# Side-chain changes in a nanobody against a Drosophila DNA repair methyltransferase

The starting design is a 125-residue nanobody modelled with all three of its binding loops (CDRs) against a largely helical patch of Drosophila methylated-DNA--protein-cysteine methyltransferase. Structures and binding effects here are computed estimates, and none has been measured. Numbering runs sequentially along each chain rather than following an antibody scheme.

Target: MWFTRNLSISINVLQNLPKSMHYGFIDSQFGRILLGVSAPGDDGNPGFIYLLYFVQKDDSTSIAKIGEHWPKVKLQEDDILIDKWRQKLFSEDKENHQIIEVAVHGTEFQVKVWKALTKVETGCTCSYAQLAEMVERPKAVRAVATTVGRNEVSILIPCHRIVSQNGQLKYGWGGQLKKQLLDFEANLG

Starting design: QVQLVESGGGSVQAGGSLRLSCAASGSVNRIVILGWFRQAPGKEREGVAALNEIVDTTYYADSVKGRFTVSLDNAKNTVYLQMNSLKPEDTALYYCAAGRMARRDLLLPSRYDYWGQGTQVTVSA

The two are predicted to dock like this:
């Protein structure tokens, strides 16, 4: 089970960090995922995705990582809500186009970099220098690379598609996983 | 696959105004840059105006600065070219273009992956 190809990512900019977050775990063909989302709205609106982490050691270590990046957030485990998100994200309906709302908190520069990442298509890769050109900061390659590494929403903001020109695969979740993801995406079709 | 359809061309007297529209459809979520180009008979296609959607910046050819304005309505997936103070030299076939990557010199045709069929603008003296 993996994310459907017909997802469109809409980035929403948070003025302030949220005071609460619902979370839960999803098992996938590439590993266990921690998903953090907004509380459900009164109107049944699914809300926003705040984070998507790969579980590296165990569930509790991954939950603790939320506190490092999302200070003072109240966490609520919510298996029912997360399963609704799983069904939307992993839909088998090839004809169903889904818009996924993602919420980010960062500087104007960081938001532009994350938006540019969503433009790198499945099966394609992009260098850090090319990404810097896309945001019209070609001299800021180091700052771009730092921003790519601070992405909280793996896969949906596709930082795994950014590669160095020397072919090294560095990834916050491991270079081996990045290679598996890129190989999988290259063979979709 | 992106389809681009221009409209709003026509004939106008010098000093007049026209607004061109370009409706985009298909796989539009990957588009980064949008541009307007023009080609007069016997001349090469030249860039007129461009927009980088990620950073909300616009670029114009020197010959149209201050007279033309490019804009984007994301809700309608439509890019516009407002053309004011038109001159006979602006007579050309106007093309809408879209690209998946931003690079320097967005007024170069080589930056763009998808093209419309064009709409004629004729400015009489």
């Amino acid at each position: 089970m993996w994310f459907t190809r017909n997802l469109s990512i809409s980035i929403n900019v948070l003025q302030n960090l949220p005071k609460s977050m619902h979370y839960g775990f999803i098992d996938s063909q590439f590993g266990r995922i921690l998903l953090g989302v907004s509380a459900p709205g009164d109107d049944g609106n699914p809300g926003f995705i705040y984070l998507l982490y790969f579980v590296q050691k165990d569930d509790s270590t991954s939950i603790a990582k939320i506190g490092e990046h999302w200070p003072k957030v109240k966490l609520q485990e919510d298996d029912i809500l997360i399963d609704k998100w799983r069904q939307k994200l992993f839909s088998e309906d090839k004809e169903n186009h889904q818009i996924i709302e993602v919420a980010v908190h960062g500087t104007e520069f960081q938001v532009k970099v994350w938006k540019a990442l969503t433009k790198v298509e499945t099966g394609c890769t992009c260098s850090y220098a090319q990404l810097a050109e896309m945001v019209e900061r070609p001299k800021a390659v180091r700052a771009v690379a730092t921003t790519v590494g601070r992405n909280e929403v793996s896969i949906l903001i596709p930082c795994h598609r950014i590669v160095s020109q020397n072919g090294q695969l560095k990834y916050g979740w491991g270079g081996q996983l990045k290679k598996q993801l890129l190989d999988f995406e290259a063979n979709l079709g | 696959q992106v389809q681009l359809v221009e409209s709003g061309g026509g004939s106008v007297q010098a000093g007049g105004s026209l607004r061109l529209s370009c409706a985009a459809s298909g796989s539009v979520n990957r588009i980064v840059i949008l541009g307007w180009f023009r080609q007069a008979p016997g001349k090469e296609r030249e860039g007129v105006a461009a927009l980088n959607e990620i950073v909300d910046t616009t670029y114009y050819a020197d010959s149209v600065k201050g007279r033309f304005t490019v804009s984007l309505d994301n809700a309608k997936n439509t890019v516009y070219l407002q053309m004011n103070s038109l001159k006979p030299e602006d007579t050309a076939l106007y093309y809408c273009a879209a690209g998946r990557m931003a690079r320097r010199d967005l007024l170069l045709p080589s930056r763009y992956d998808y093209w419309g069929q064009g709409t004629q603008v004729t400015v009489s003296a």

CDR1 lies against target Lys119 and Glu121. In CDR2, Glu53 forms a salt bridge with target Lys119, Ile54 and Val55 rest on the helical surface around target Lys112, and Asn52, Thr57 and Tyr59 hydrogen-bond to target Glu136. CDR3 pairs Arg100 with target Glu121 and sets Met101 and Ala102 against target Met134.

Each candidate makes changes to the nanobody and is compared with the current lead, initially the starting design.

## 1. R30S + V32N

R30S + V32N is predicted to bind far worse. In CDR1 of the current lead, Arg30 rests against target Glu121 and Val32 against target Lys119. With a short serine and a polar asparagine there, no reliable pose emerges. Lost packing is a plausible cause, though either change could be responsible.

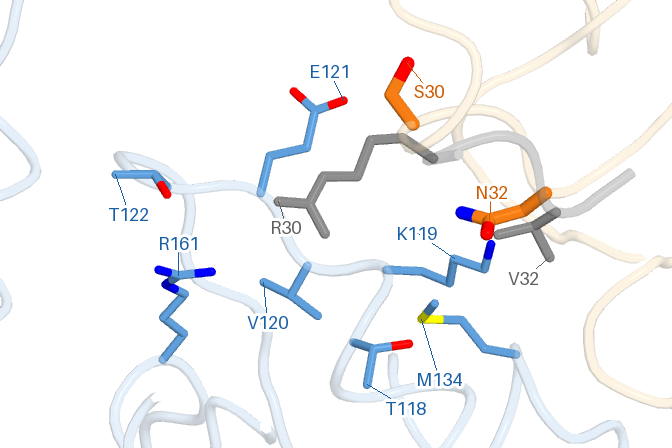
R30S + V32N near target Lys119 and Glu121, with old side chains gray, new ones orange and target residues blue. Here and below, any dashes link polar atoms that lie close in one sampled model; the text counts only contacts that most of the models share.

## 2. S27N + L106Y

With S27N + L106Y, predicted binding improves, and this candidate becomes the current lead. CDR3's Leu106 only grazes target Glu136, whereas tyrosine packs against it and adds a hydrogen bond, although Met101 loses contact with target Met134. Neither serine nor asparagine at position 27 of CDR1 touches the target consistently, so the tyrosine is the likelier, but unproven, contributor.

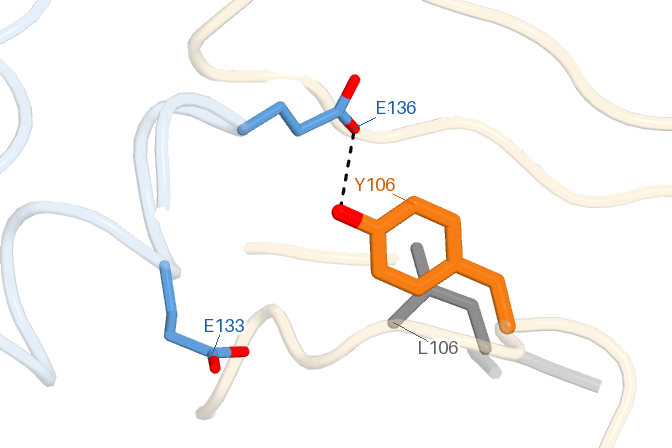
L106Y beside target Glu133 and Glu136.

## 3. Y106G

Y106G is expected to bind much worse. Glycine removes both the ring and the hydroxyl that meet target Glu136, and the complex has no dependable pose. Since the earlier leucine supports a pose without that hydrogen bond, lost bulk or added loop flexibility probably matters too.

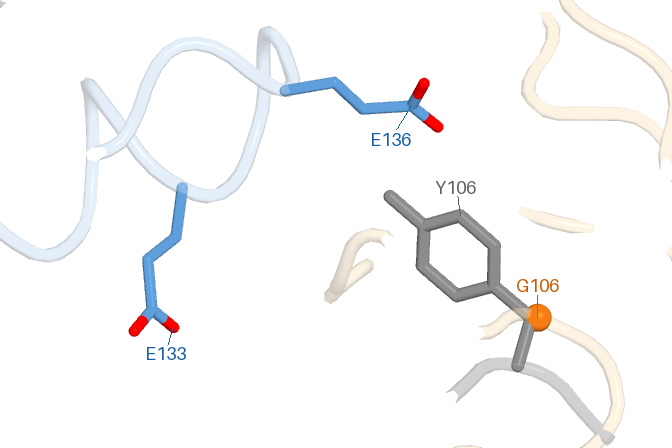
Y106G with target Glu133 and Glu136.

## 4. V55L + Y106K

Predicted binding is far worse for V55L + Y106K. Val55 in CDR2 fits against target Lys112, Val135 and Glu136, and leucine is longer and branches differently. Lysine could in principle pair with target Glu136, but lacks the tyrosine's ring. The candidate's placement is too uncertain to assess either change.

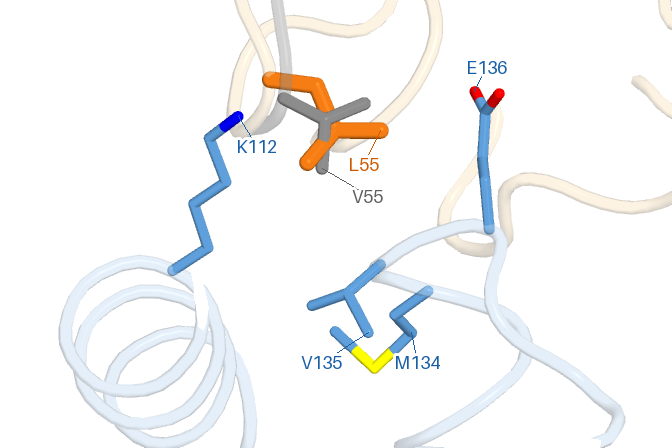
V55L among target Lys112, Val135 and Glu136.

## 5. V55Y + T57V

V55Y + T57V is also predicted to bind far worse, and yields no trustworthy pose. Tyrosine may crowd the space that Val55 fills, while valine keeps Thr57's shape but cannot supply its hydrogen bond to target Glu136.

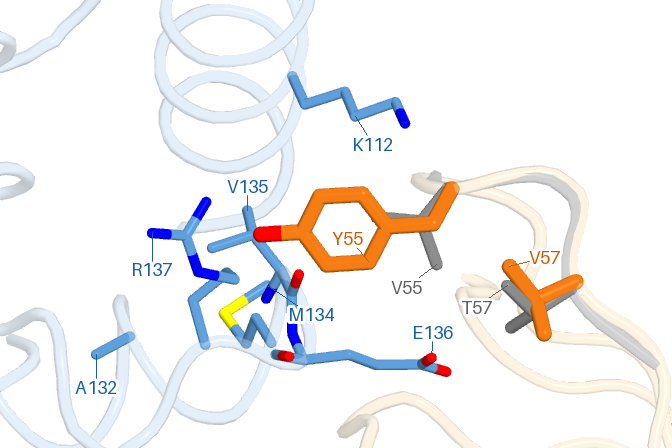
V55Y + T57V laid onto the earlier design's pose, near target Lys112, Val135 and Glu136.

## 6. V32I

V32I is predicted to bind worse. Val32 packs against target Lys119, but isoleucine, just one carbon larger, contacts target Met134 instead. The new hydrophobic pairing apparently does not make up for the one it replaces.

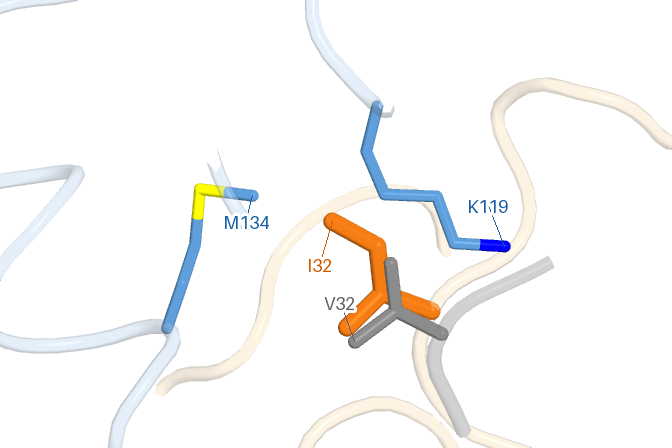
V32I with target Lys119 and Met134.

## 7. V55T

V55T leaves predicted binding about the same, so the current lead keeps Val55. Threonine has nearly the same shape, preserves the packing against target Lys112, Val135 and Glu136, and adds a hydrogen bond to that glutamate. The cost of removing water from the hydroxyl may cancel the bond's benefit.

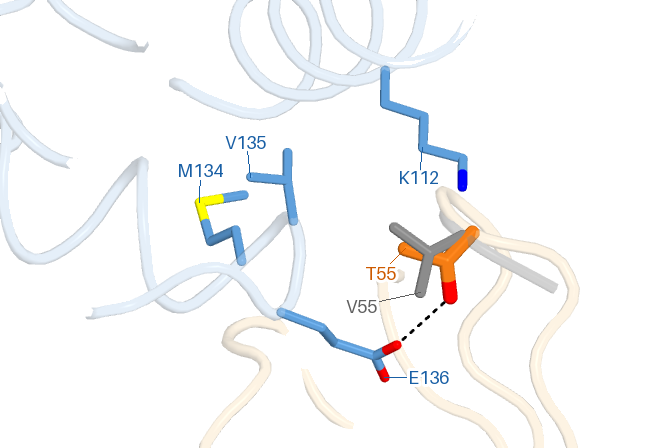
V55T among target Lys112, Val135 and Glu136.

## 8. V55Y + Y106R

The V55Y + Y106R candidate is expected to bind much worse. Both replaced residues pack against target Glu136, and without them no convincing pose is found, despite arginine's complementary charge. Both candidates carrying Tyr55 share this result, which suggests crowding, though neither tests it alone.

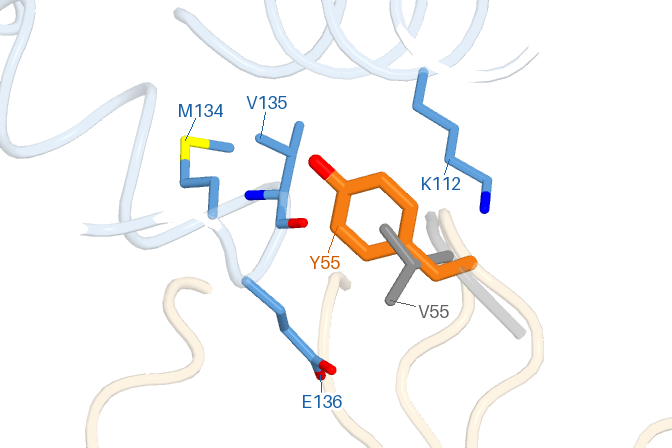
V55Y laid onto the earlier design's pose, beside target Lys112, Val135 and Glu136.

## 9. Y59F

For Y59F, the prediction is worse binding. Removing only the hydroxyl from this CDR2 residue eliminates its hydrogen bond to target Glu136 and leaves the ring in marginal contact. Tyr106 also stops packing against that glutamate, suggesting that Tyr59 helps position it for neighboring side chains.

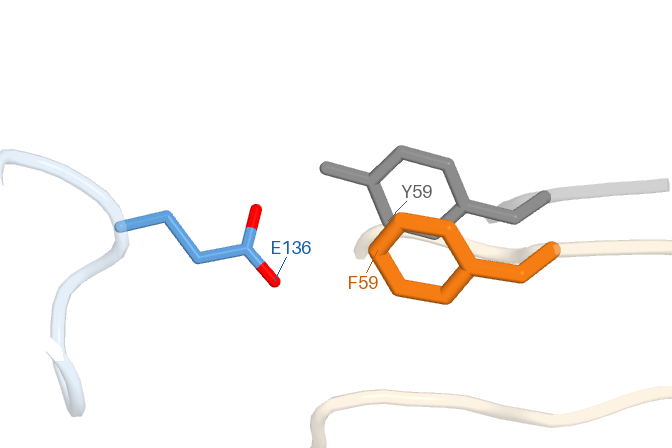
Y59F next to target Glu136.

## 10. A102G + Y106V

A102G + Y106V is predicted to bind worse. In CDR3, Gly102 trades alanine's packing against target Met134 for a backbone-to-backbone hydrogen bond with it. Val106 scarcely reaches target Glu136, and Thr57 loses both its bond and its packing there. Those losses probably outweigh the new bond.

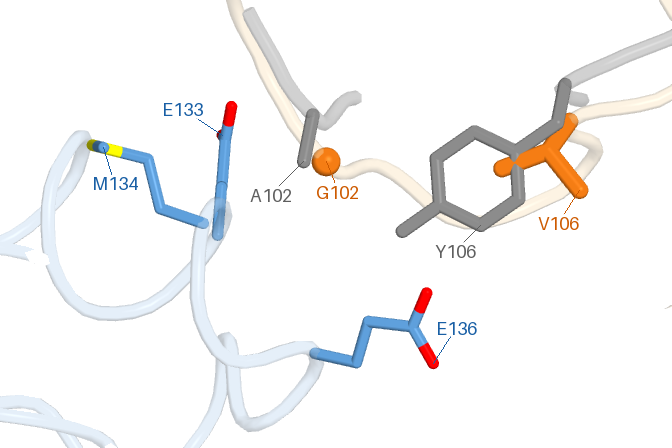
A102G + Y106V near target Met134 and Glu136.

## 11. N29Y + Y59W

Predicted binding is essentially unchanged with N29Y + Y59W, and neither change is kept. Tyr29 in CDR1 retains asparagine's backbone hydrogen bond to target Lys119 and adds packing against target Ser8 and His97. Trp59, however, gives up the hydrogen bond to target Glu136, and Ile54 loses contact with target Met134. Gains and losses may balance.

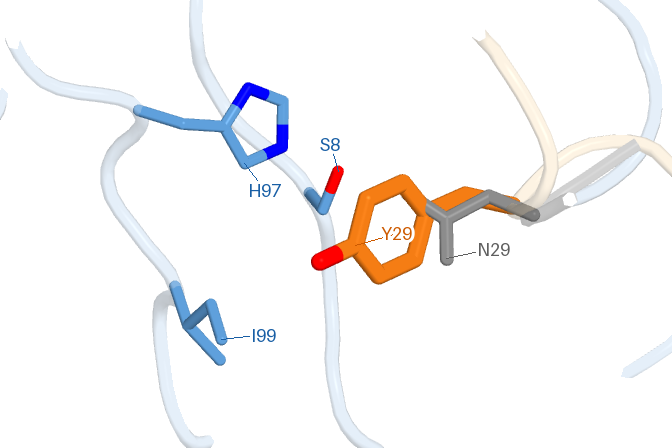
N29Y beside target Ser8 and His97.

## 12. N29F + R30H

N29F + R30H is predicted to bind better and becomes the current lead. Phe29 packs against target Ser8 and His97 while keeping the backbone bond to target Lys119. His30 still rests on target Glu121, without the salt bridge Arg30 makes in the previous lead. Elsewhere, Met101 regains target Met134 and Ile54 loses contact with target Lys119. The added aromatic contact, now with Tyr59 intact, is a plausible but unisolated source of the gain.

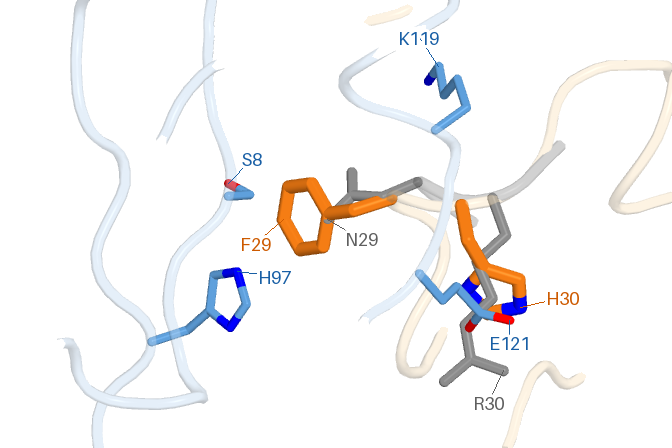
N29F + R30H with target Ser8, His97, Lys119 and Glu121.

## 13. M101Y + Y106N

Binding is expected to be worse with M101Y + Y106N. Tyr101 packs against target Met134 as methionine does, but the shorter Asn106 hardly contacts target Glu136. Ile54 recovers target Lys119, yet Tyr59 and Ala102 lose packing against target Glu136 and Met134, respectively, and Arg100 loses its salt bridge to target Glu121. The two changes may together unsettle CDR3.

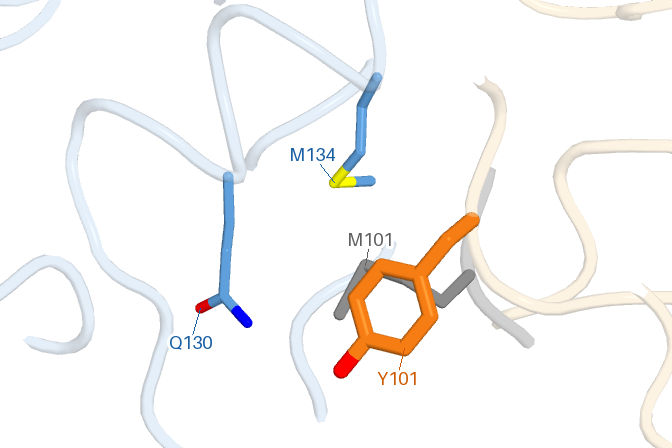
M101Y near target Gln130 and Met134.

## 14. V55L

V55L alone is predicted to bind far worse, with no reliable pose. Leucine is hydrophobic like valine, so the problem is probably shape. The space beside target Lys112, Val135 and Glu136 appears to suit a short side chain branched close to the backbone. This change could by itself account for candidate 4.

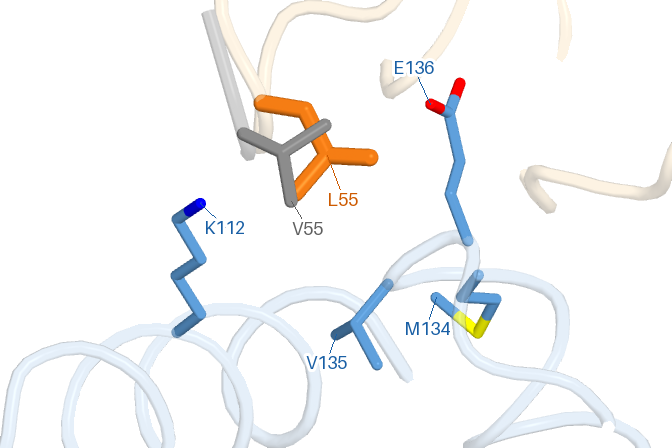
V55L with target Lys112, Met134, Val135 and Glu136.

## 15. T57N

T57N is predicted to bind better and takes over as the current lead. Asparagine keeps the hydrogen bond to target Glu136 but loses threonine's packing there. Its amide may offer better bonding geometry, though the contacts do not explain the improvement.

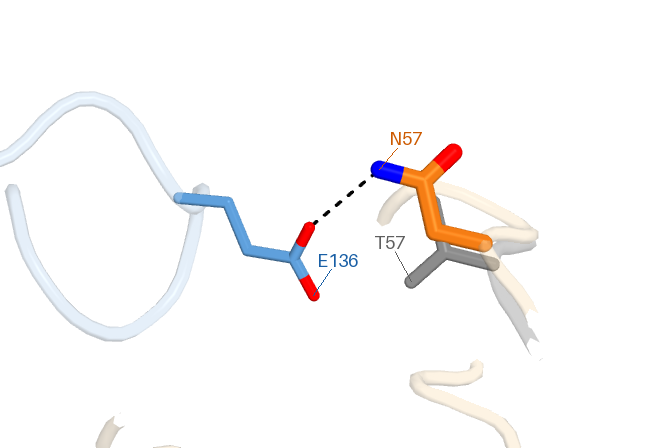
T57N next to target Glu136.

## 16. N27D + V55E + Y59I + R104L

N27D + V55E + Y59I + R104L is expected to bind far worse. Asp27 puts a negative charge near target Glu121, which asparagine only brushes. Glu55 keeps valine's packing and gains a salt bridge to target Lys112, but sits close to the like-charged target Glu136, with which Ile59 makes no stable contact. In CDR3, Leu104 packs against target Pro138, which arginine merely grazes. Charge repulsion and the lost Tyr59 hydrogen bond probably outweigh the gains.

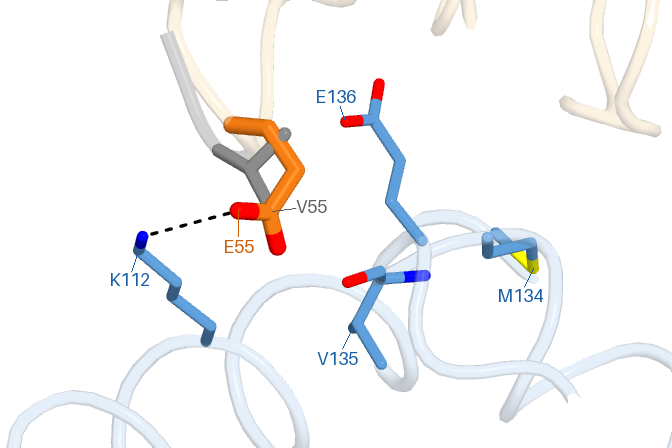
V55E among target Lys112, Val135 and Glu136.

## 17. F29Y + R100L + R103K + R104G

With F29Y + R100L + R103K + R104G, the nanobody is predicted to bind better, and all four changes are kept. Tyr29 preserves the packing against target Ser8 and His97, but positions 29 and 30 lose hydrogen bonds to target Lys119, while Ile54 regains packing there. Leu100 gives up the salt bridge to target Glu121, and positions 103 and 104 remain in marginal contact with target Glu133. These contacts do not account for the gain, and no single change can be credited.

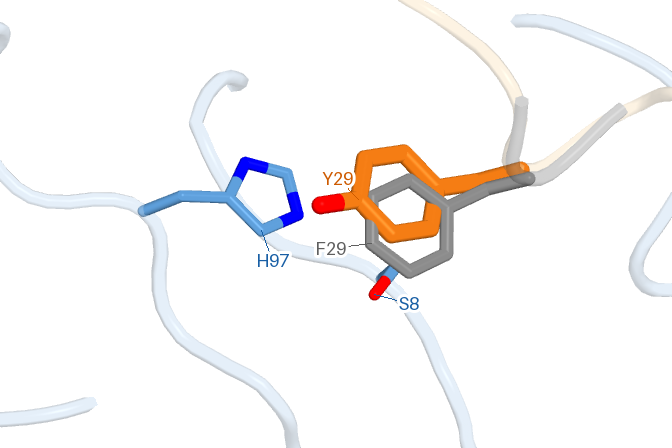
F29Y beside target Ser8 and His97.

## Final design and what the target favors

Candidate 17 is the best design overall, with a confidently modelled interface and far better predicted binding than the start. It carries S27N + N29Y + R30H + T57N + R100L + R103K + R104G + L106Y.

Final design: QVQLVESGGGSVQAGGSLRLSCAASGNVYHIVILGWFRQAPGKEREGVAALNEIVDNTYYADSVKGRFTVSLDNAKNTVYLQMNSLKPEDTALYYCAAGLMAKGDYLLPSRYDYWGQGTQVTVSA

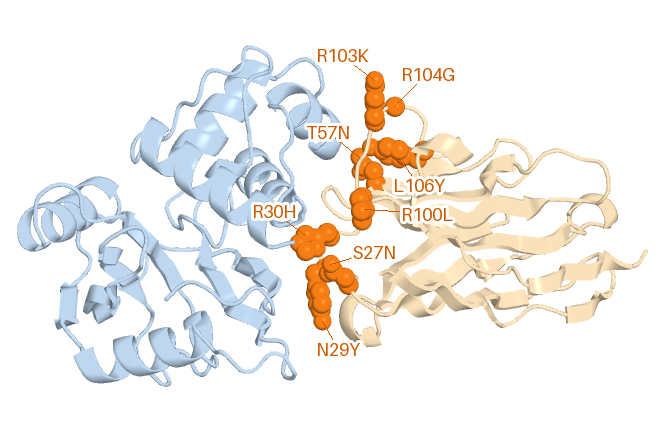
The whole final complex, with the target pale blue, the nanobody pale orange and side chains that differ from the start as orange spheres.

The predictions favor surrounding target Glu136 with neutral hydrogen-bond donors, namely Asn52, Asn57, Tyr59 and Tyr106. They also favor a compact valine or threonine at nanobody position 55, and Val32 against target Lys119. An aromatic ring at position 29, reaching target Ser8 and His97, accompanies two of the gains.

Ile54, Met101 and Ala102 cover target Met134, and Glu53 pairs with target Lys119, although their individual contributions are untested. In the final model, Asn27 and His30 engage target Glu121, and the arginine salt bridges to it appear dispensable.

The predictions argue against larger side chains at nanobody positions 32 and 55, against replacing either Tyr59 or Tyr106 and, less certainly, against acidic residues near target Glu121 or Glu136.